A lone tryptophan on a helix stands out among the strand and loop residues of this site on an ACT domain-containing protein from a Saprospiraceae bacterium. The binder is a nanobody. Every structure and binding outcome here is computed rather than measured.

Target sequence: MDKKIRLHQLNFPIGITQLPLTEPIPHWVFDSPFFQLVRTPDECSVVCAMEYFPDKLIVEPRWKGFYVEGPLDFSLTGILHQITSPLAKAAIPIFAISTFLTDYVLVREMDWGRAIEALGQAGMEVLD

Starting nanobody: EVQLVESGGGLVQPGGSLRLSCAASGFTSSRNGWAWFRQAPGKEREGVSGISGSGSSTYYADSVKGRFTISSDNAKNTVYLQMNSLRPEDTAVYYCARVGYNMEFDVDGEYALYWGKGTLVTVSS

In silico complex, binder last:
């Protein structure tokens, strides 16, 4: 089992917040080159690159992310588990995003160093 | 559905005290913060105080610092505002809100997630 999972760093900090269900989605969300919107009956969850949030909407903590070098085949199993398991053992909170092509994992900026170390000990390196 | 219900408003003399409470029902998260806003007759709504979901960060408008104290009880899904040394200028309808951000910079509540119905505080000289 020596096929390494290759991980790539996102080169920008990320903010995560909620927006009101009763209002239109603000246009600044769509200006971010990386964003996620998830709407459920209970919330509107928003992920954006931190610099795209309006100045008056300060979100904390700051997050950093990486993604699995893909594209991932839909028949693959356990990829996200392999990544998140060592992070969980290190008690590092995560925010996971699965897309059509791959998985993204976010950790708090304050946890980045510990996350890189935990992944490295599990045989996974986060590249540039 | 999320509902926020304020209580504790009323009529009080200048220099007196009141304690407002706001309880949330329905689905919300301990990650969310709380904020208190107020609106006096003929004025725009303004931010009064905020507290983070963890309780570790608090915010107070300059006009209330030293007189008002915000606190929360996650087990009861409730936020409180202790108001001391009340002045006629504090007369307003007070609203609690749930927020997902640092309230300090959202003075009008544009991005507040859920709002209470409001409770009237009258400080009569």
């Amino acid at each position: 089992m020596d096929k390494k999972i290759r991980l790539h760093q996102l080169n920008f900090p990320i903010g995560i917040t909620q927006l009101p269900l009763t209002e239109p989605i603000p246009h600044w969300v769509f200006d971010s080159p990386f964003f996620q919107l998830v709407r459920t009956p209970d919330e509107c969850s928003v992920v954006c690159a931190m610099e795209y949030f309006p100045d008056k909407l300060i979100v904390e903590p700051r997050w950093k992310g990486f993604y699995v070098e893909g594209p991932l085949d839909f028949s693959l199993t356990g990829i996200l588990h392999q990544i998140t398991s060592p992070l969980a053992k290190a008690a590092i909170p995560i925010f996971a995003i699965s897309t059509f092509l791959t998985d993204y994992v976010l950790v708090r900026e304050m946890d980045w160093g510990r996350a890189i170390e935990a992944l490295g000990q599990a045989g996974m390196e986060v590249l540039d | 559905e999320v509902q926020l219900v304020e209580s504790g408003g009323g009529l009080v003399q200048p220099g007196g005290s009141l304690r407002l409470s706001c309880a949330a029902s329905g689905f919300t998260s301990s990650r969310n913060g709380w904020a208190w806003f107020r609106q006096a007759p003929g004025k725009e709504r303004e931010g009064v105080s905020g507290i983070s979901g963890s309780g570790s960060s608090t915010y107070y408008a300059d006009s209330v610092k030293g007189r008002f104290t915000i606190s929360s009880d996650n087990a009861k899904n409730t936020v409180y505002l202790q108001m001391n040394s009340l002045r006629p200028e504090d007369t307003a309808v007070y609203y609690c809100a749930r927020v997902g951000y640092n309230m300090e910079f959202d003075v009008d509540g544009e991005y507040a997630l859920y709002w209470g119905k409001g409770t009237l505080v009258t400080v009569s000289s």

Numbering runs sequentially along each chain, and residues belong to the nanobody unless assigned to the target.

What does N102R do in CDR3? Predicted binding is essentially unchanged, so the starting design remains the current lead. Arginine keeps the main-chain hydrogen bond to target Ile58, packs against that residue and adds a salt bridge to target Glu60. Extra contacts need not bring a net gain.

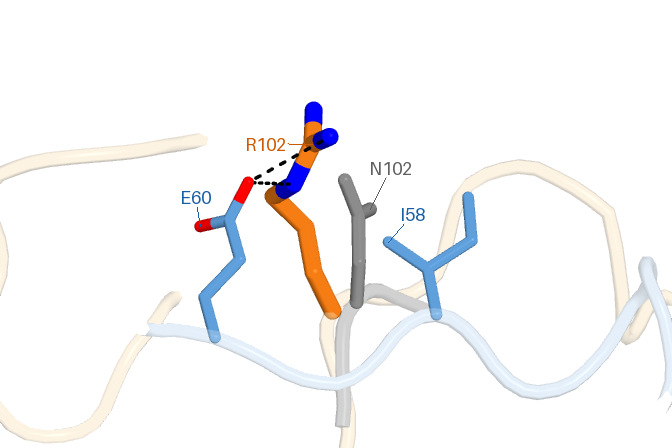
N102R beside target Ile58 and Glu60, with the old side chain gray, the new one orange and target residues blue. Here and below, any dashes link polar atoms that lie close in one sampled model; a bond that most other predictions lack is treated as absent in the text.

How does L113W, further along CDR3, fare? This mutant is a far poorer predicted binder. Leu113 rests against target Gln18, Leu19 and Pro20, whereas with tryptophan the nanobody cannot be placed reliably. The double ring may be too bulky for this patch.

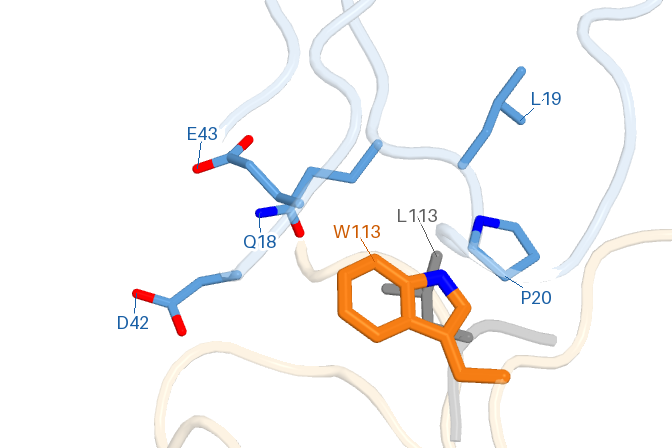
L113W near target Gln18, Leu19 and Pro20.

What happens when S57F in CDR2 accompanies Y101Q in CDR3? Predicted binding is improved, and the mutant becomes the current lead. Ser57 has no lasting contact, while phenylalanine lies against target Glu60. Tyr101 packs against target Leu57, while glutamine only grazes target Ile16, Thr17, Ile58, Glu60 and Trp63. Either substitution, or both, could account for the gain.

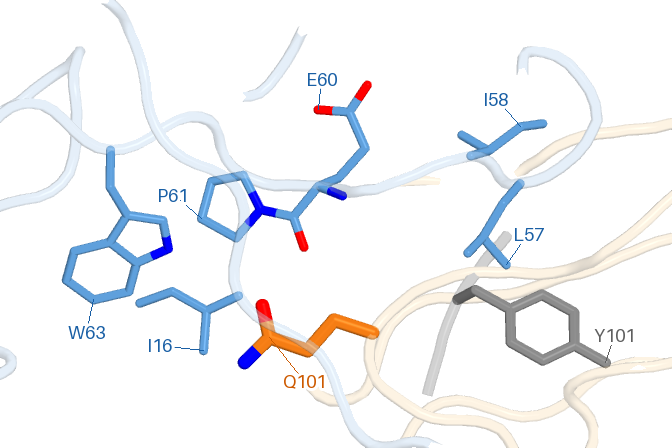
Y101Q among target Ile16, Leu57, Ile58, Glu60 and Trp63.

And two valines in CDR3, N102V and A112V? The predicted effect is strongly positive, and both are carried forward. In the current lead Asn102 leans on target Val59; valine instead makes the main-chain hydrogen bond to target Ile58 seen in the starting design. Residue 112 only brushes target Pro20 either way.

Elsewhere, hydrogen bonds form from Ser54 to target Glu60 and from the Gln101 backbone to target Thr17, and Met103 meets target Lys56. Tyr59 leaves target Ile58, and Glu110 loses its salt bridge to target Lys56. Valine favors an extended backbone and may settle the loop, though neither substitution can be credited alone.

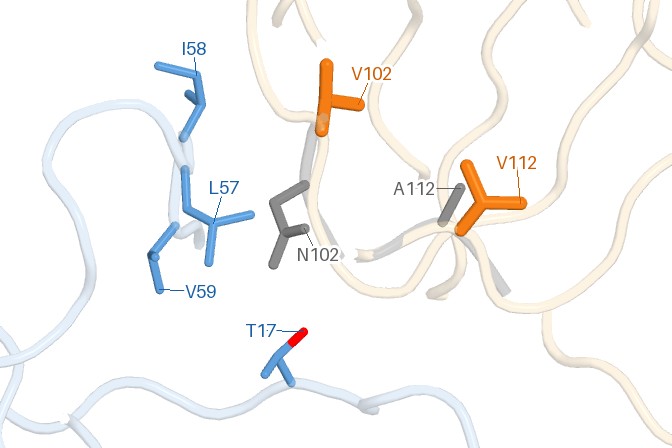
N102V and A112V with target Thr17, Leu57, Ile58 and Val59.

What comes of the polar substitution L113Q? It is expected to hurt greatly. Glutamine still touches target Gln18 and Pro20 and hydrogen-bonds to the former's backbone, but gives up target Leu19. The bond from Gln101 to target Thr17 also goes, although other contacts appear with target Ile58 and Lys56. These gains apparently cannot replace leucine's nonpolar packing.

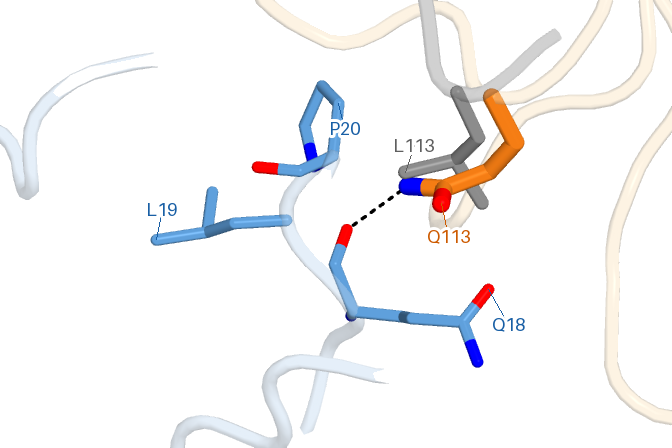
L113Q with target Gln18, Leu19 and Pro20.

How do F27A in CDR1 and S52R in CDR2 act together? The mutant is predicted to bind worse and is set aside. Alanine loses the contact of Phe27 with target Asp42. Arginine trades serine's hydrogen bond to target Glu60 for a salt bridge and bonds to the backbone of target Ile58. Salt bridges to target Lys56 appear too, but Ser54 and Ser56 release target Glu60, and Gln101 loses its bond to target Thr17. The missing ring, the disturbed serine network or both may be responsible.

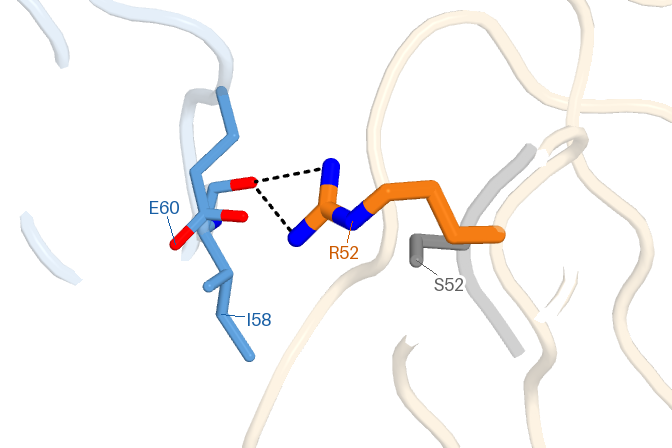
S52R beside target Ile58 and Glu60.

What if CDR3 gains one tyrosine and gives up another, through M103Y and Y111I? Predicted binding is sharply reduced. Tyr111 lies against target Leu19 and Trp28 and hydrogen-bonds to that tryptophan, while isoleucine merely skims target Pro20 and Leu57. Tyr103 keeps methionine's contact with target Leu57 but not with target Lys56. Glu110 also ends up near the like-charged target Glu23. Losing Tyr111 is a plausible cause, though the pairing prevents a firm assignment.

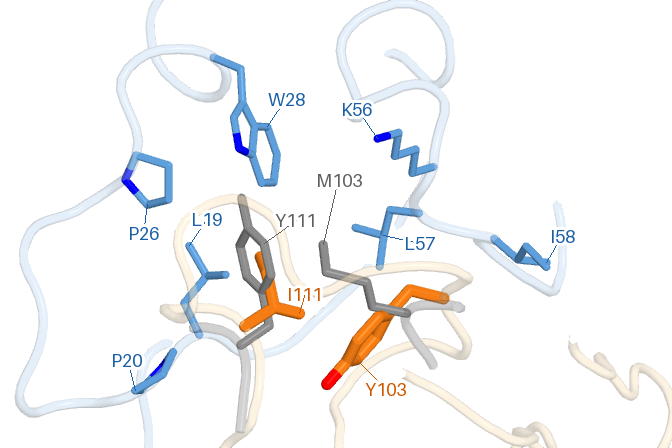
M103Y and Y111I with target Leu19, Pro20, Trp28, Lys56 and Leu57.

Does R31N in CDR1 make a difference? The mutant is a better predicted binder and takes over as the current lead. Neither arginine nor asparagine touches the target consistently, so the contacts do not explain the gain.

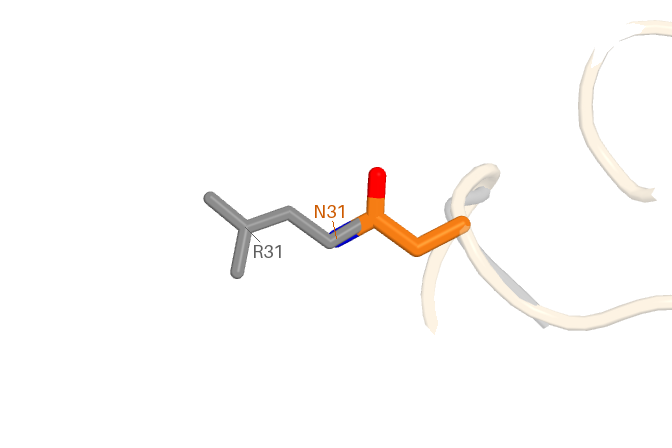
R31N, with no target residue close enough to be drawn.

What follows from E110Q with Y114N, both in CDR3? The predicted effect is negative. Glu110 grazes target Pro20, and glutamine adds only a faint touch of target Glu23. Tyr114 has a marginal contact with target Asp42 that asparagine lacks. Such small differences offer little explanation.

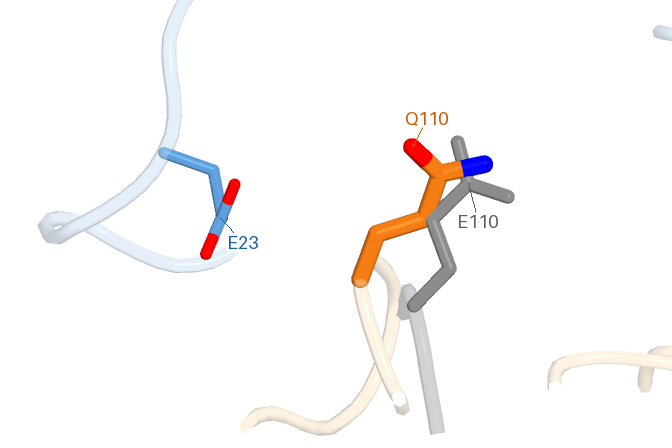
E110Q near target Glu23.

Where does F27M leave the design? Predicted binding stays about level, and Phe27 is retained. Methionine packs against target Asp42 just as phenylalanine does, which suggests that this contact does not require an aromatic ring.

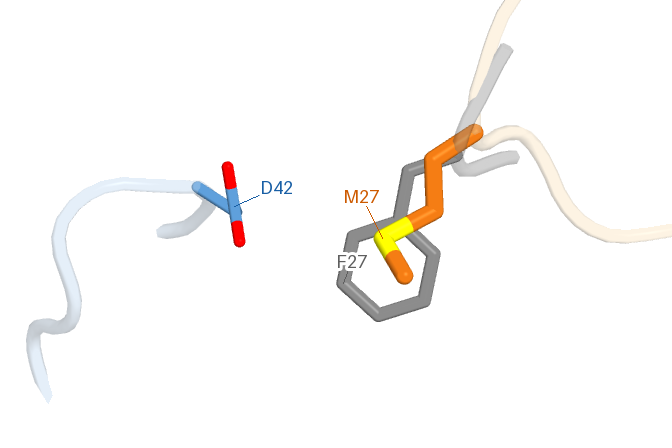
F27M beside target Asp42.

What about introducing a charge with L113D? The mutant is predicted to bind far worse. Leucine's contacts with target Gln18, Leu19 and Pro20 give way to a complex with no dependable arrangement. A short carboxylate is costly to remove from water and probably suits this largely nonpolar patch poorly.

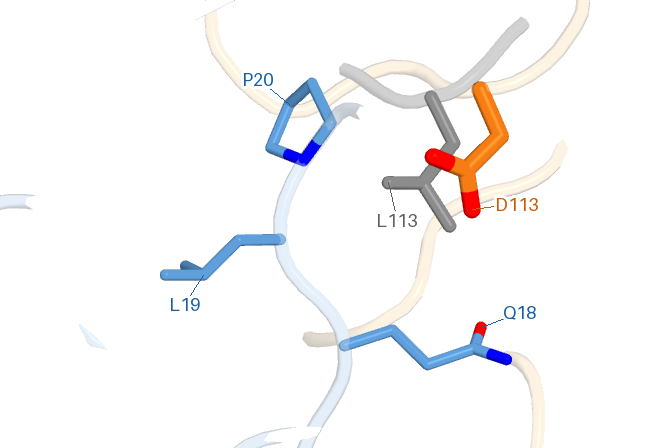
L113D with target Gln18, Leu19 and Pro20.

How does S52R behave alongside Q101I? Predicted binding is greatly reduced. In the current lead, Gln101 hydrogen-bonds to the backbones of target Ile16 and Glu60. Isoleucine packs against target Thr17 and Ile58, but its side chain cannot make such bonds. Arg52 again forms a salt bridge with target Glu60 while Ser54 and Ser56 lose their bonds to it, and Met103 leaves target Lys56. Both substitutions may contribute by dismantling polar contacts.

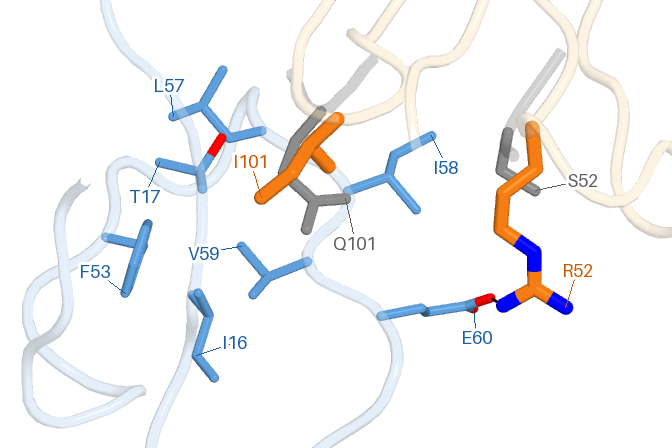
Q101I and S52R among target Ile16, Thr17, Ile58, Val59 and Glu60.

What does exchanging aromatic rings with Y111W bring? It is expected to hurt, so tyrosine stays. Tryptophan keeps the packing against target Leu19, Trp28 and Leu57 and reaches target Pro54, but lacks the hydrogen bond to target Trp28. That points to a role for tyrosine's hydroxyl, although the larger ring may also fit less well.

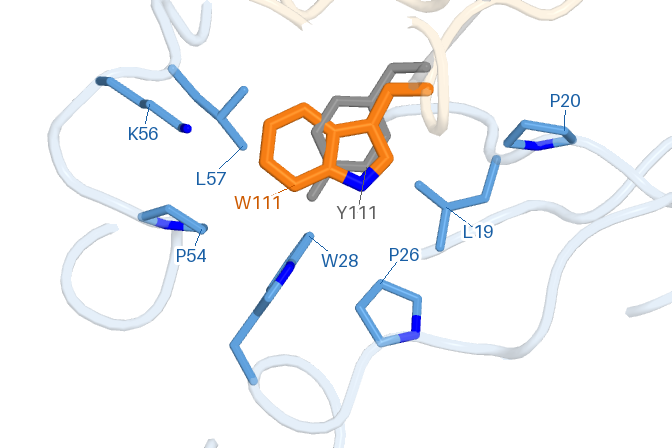
Y111W with target Leu19, Trp28, Pro54 and Leu57.

And E110Q by itself? Predicted binding is about the same, and the current lead stands. Residue 110 remains on the fringe near target Pro20, with glutamine also brushing target Glu23, while Phe105 gains contact with target Lys56. The earlier loss with E110Q and Y114N therefore probably depends on Y114N.

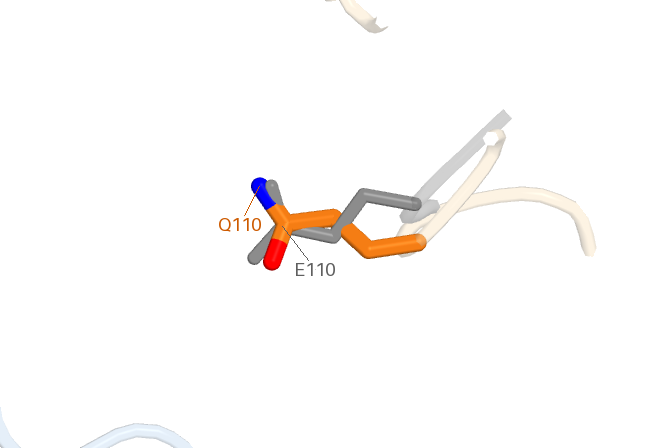
E110Q, shown without target residues because none is close enough.

What results from S52N in CDR2 with M103V in CDR3? The predicted effect is roughly neutral, and neither is adopted. Asparagine preserves the hydrogen bond to target Glu60, though not serine's packing there, and valine touches target Lys56 and Leu57 as methionine does. Each seems to do much the same job as the residue it replaces. New contacts from Glu110 and Tyr111 to target Lys56 bring no evident net benefit.

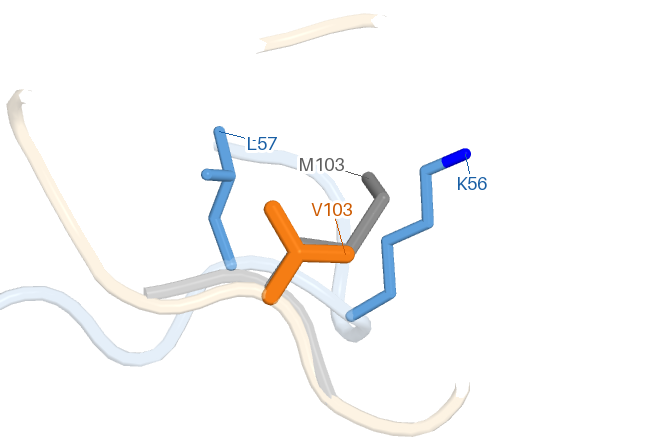
M103V beside target Lys56 and Leu57.

The best design overall carries R31N, S57F, Y101Q, N102V and A112V. It is a far better predicted binder than the starting nanobody, and its interface is modelled with confidence.

Final nanobody: EVQLVESGGGLVQPGGSLRLSCAASGFTSSNNGWAWFRQAPGKEREGVSGISGSGSFTYYADSVKGRFTISSDNAKNTVYLQMNSLRPEDTAVYYCARVGQVMEFDVDGEYVLYWGKGTLVTVSS

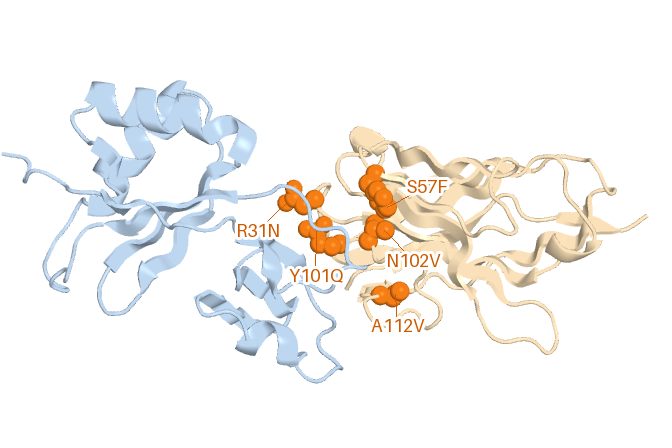
The final complex, with the target pale blue, the nanobody pale orange and side chains that differ from the start as orange spheres.

Against this target, the predictions favor an interface carried mainly by CDR3. Position 113 calls for a medium-sized nonpolar side chain against target Gln18, Leu19 and Pro20, with leucine far ahead of tryptophan, glutamine and aspartate. Position 111 favors tyrosine, which both packs against and hydrogen-bonds to target Trp28. Gln101 supplies polar bonds to the target backbone, while Val102 and Glu104 pair their main chains with target Ile58 and Lys56. In CDR2, small hydrogen-bonding side chains at 52, 54 and 56 surround target Glu60, and Phe57 now rests on target Ile58. In CDR1, Asn32 bonds to target Gln18, and asparagine is preferred to arginine at 31.

There appears to be latitude for methionine at 27, glutamine at 110, and asparagine at 52 paired with valine at 103. The predictions argue against bulk, polarity or charge at 113 and against replacing Tyr111. With less certainty, since these come only in pairs, they also disfavor arginine at 52, isoleucine at 101 and asparagine at 114.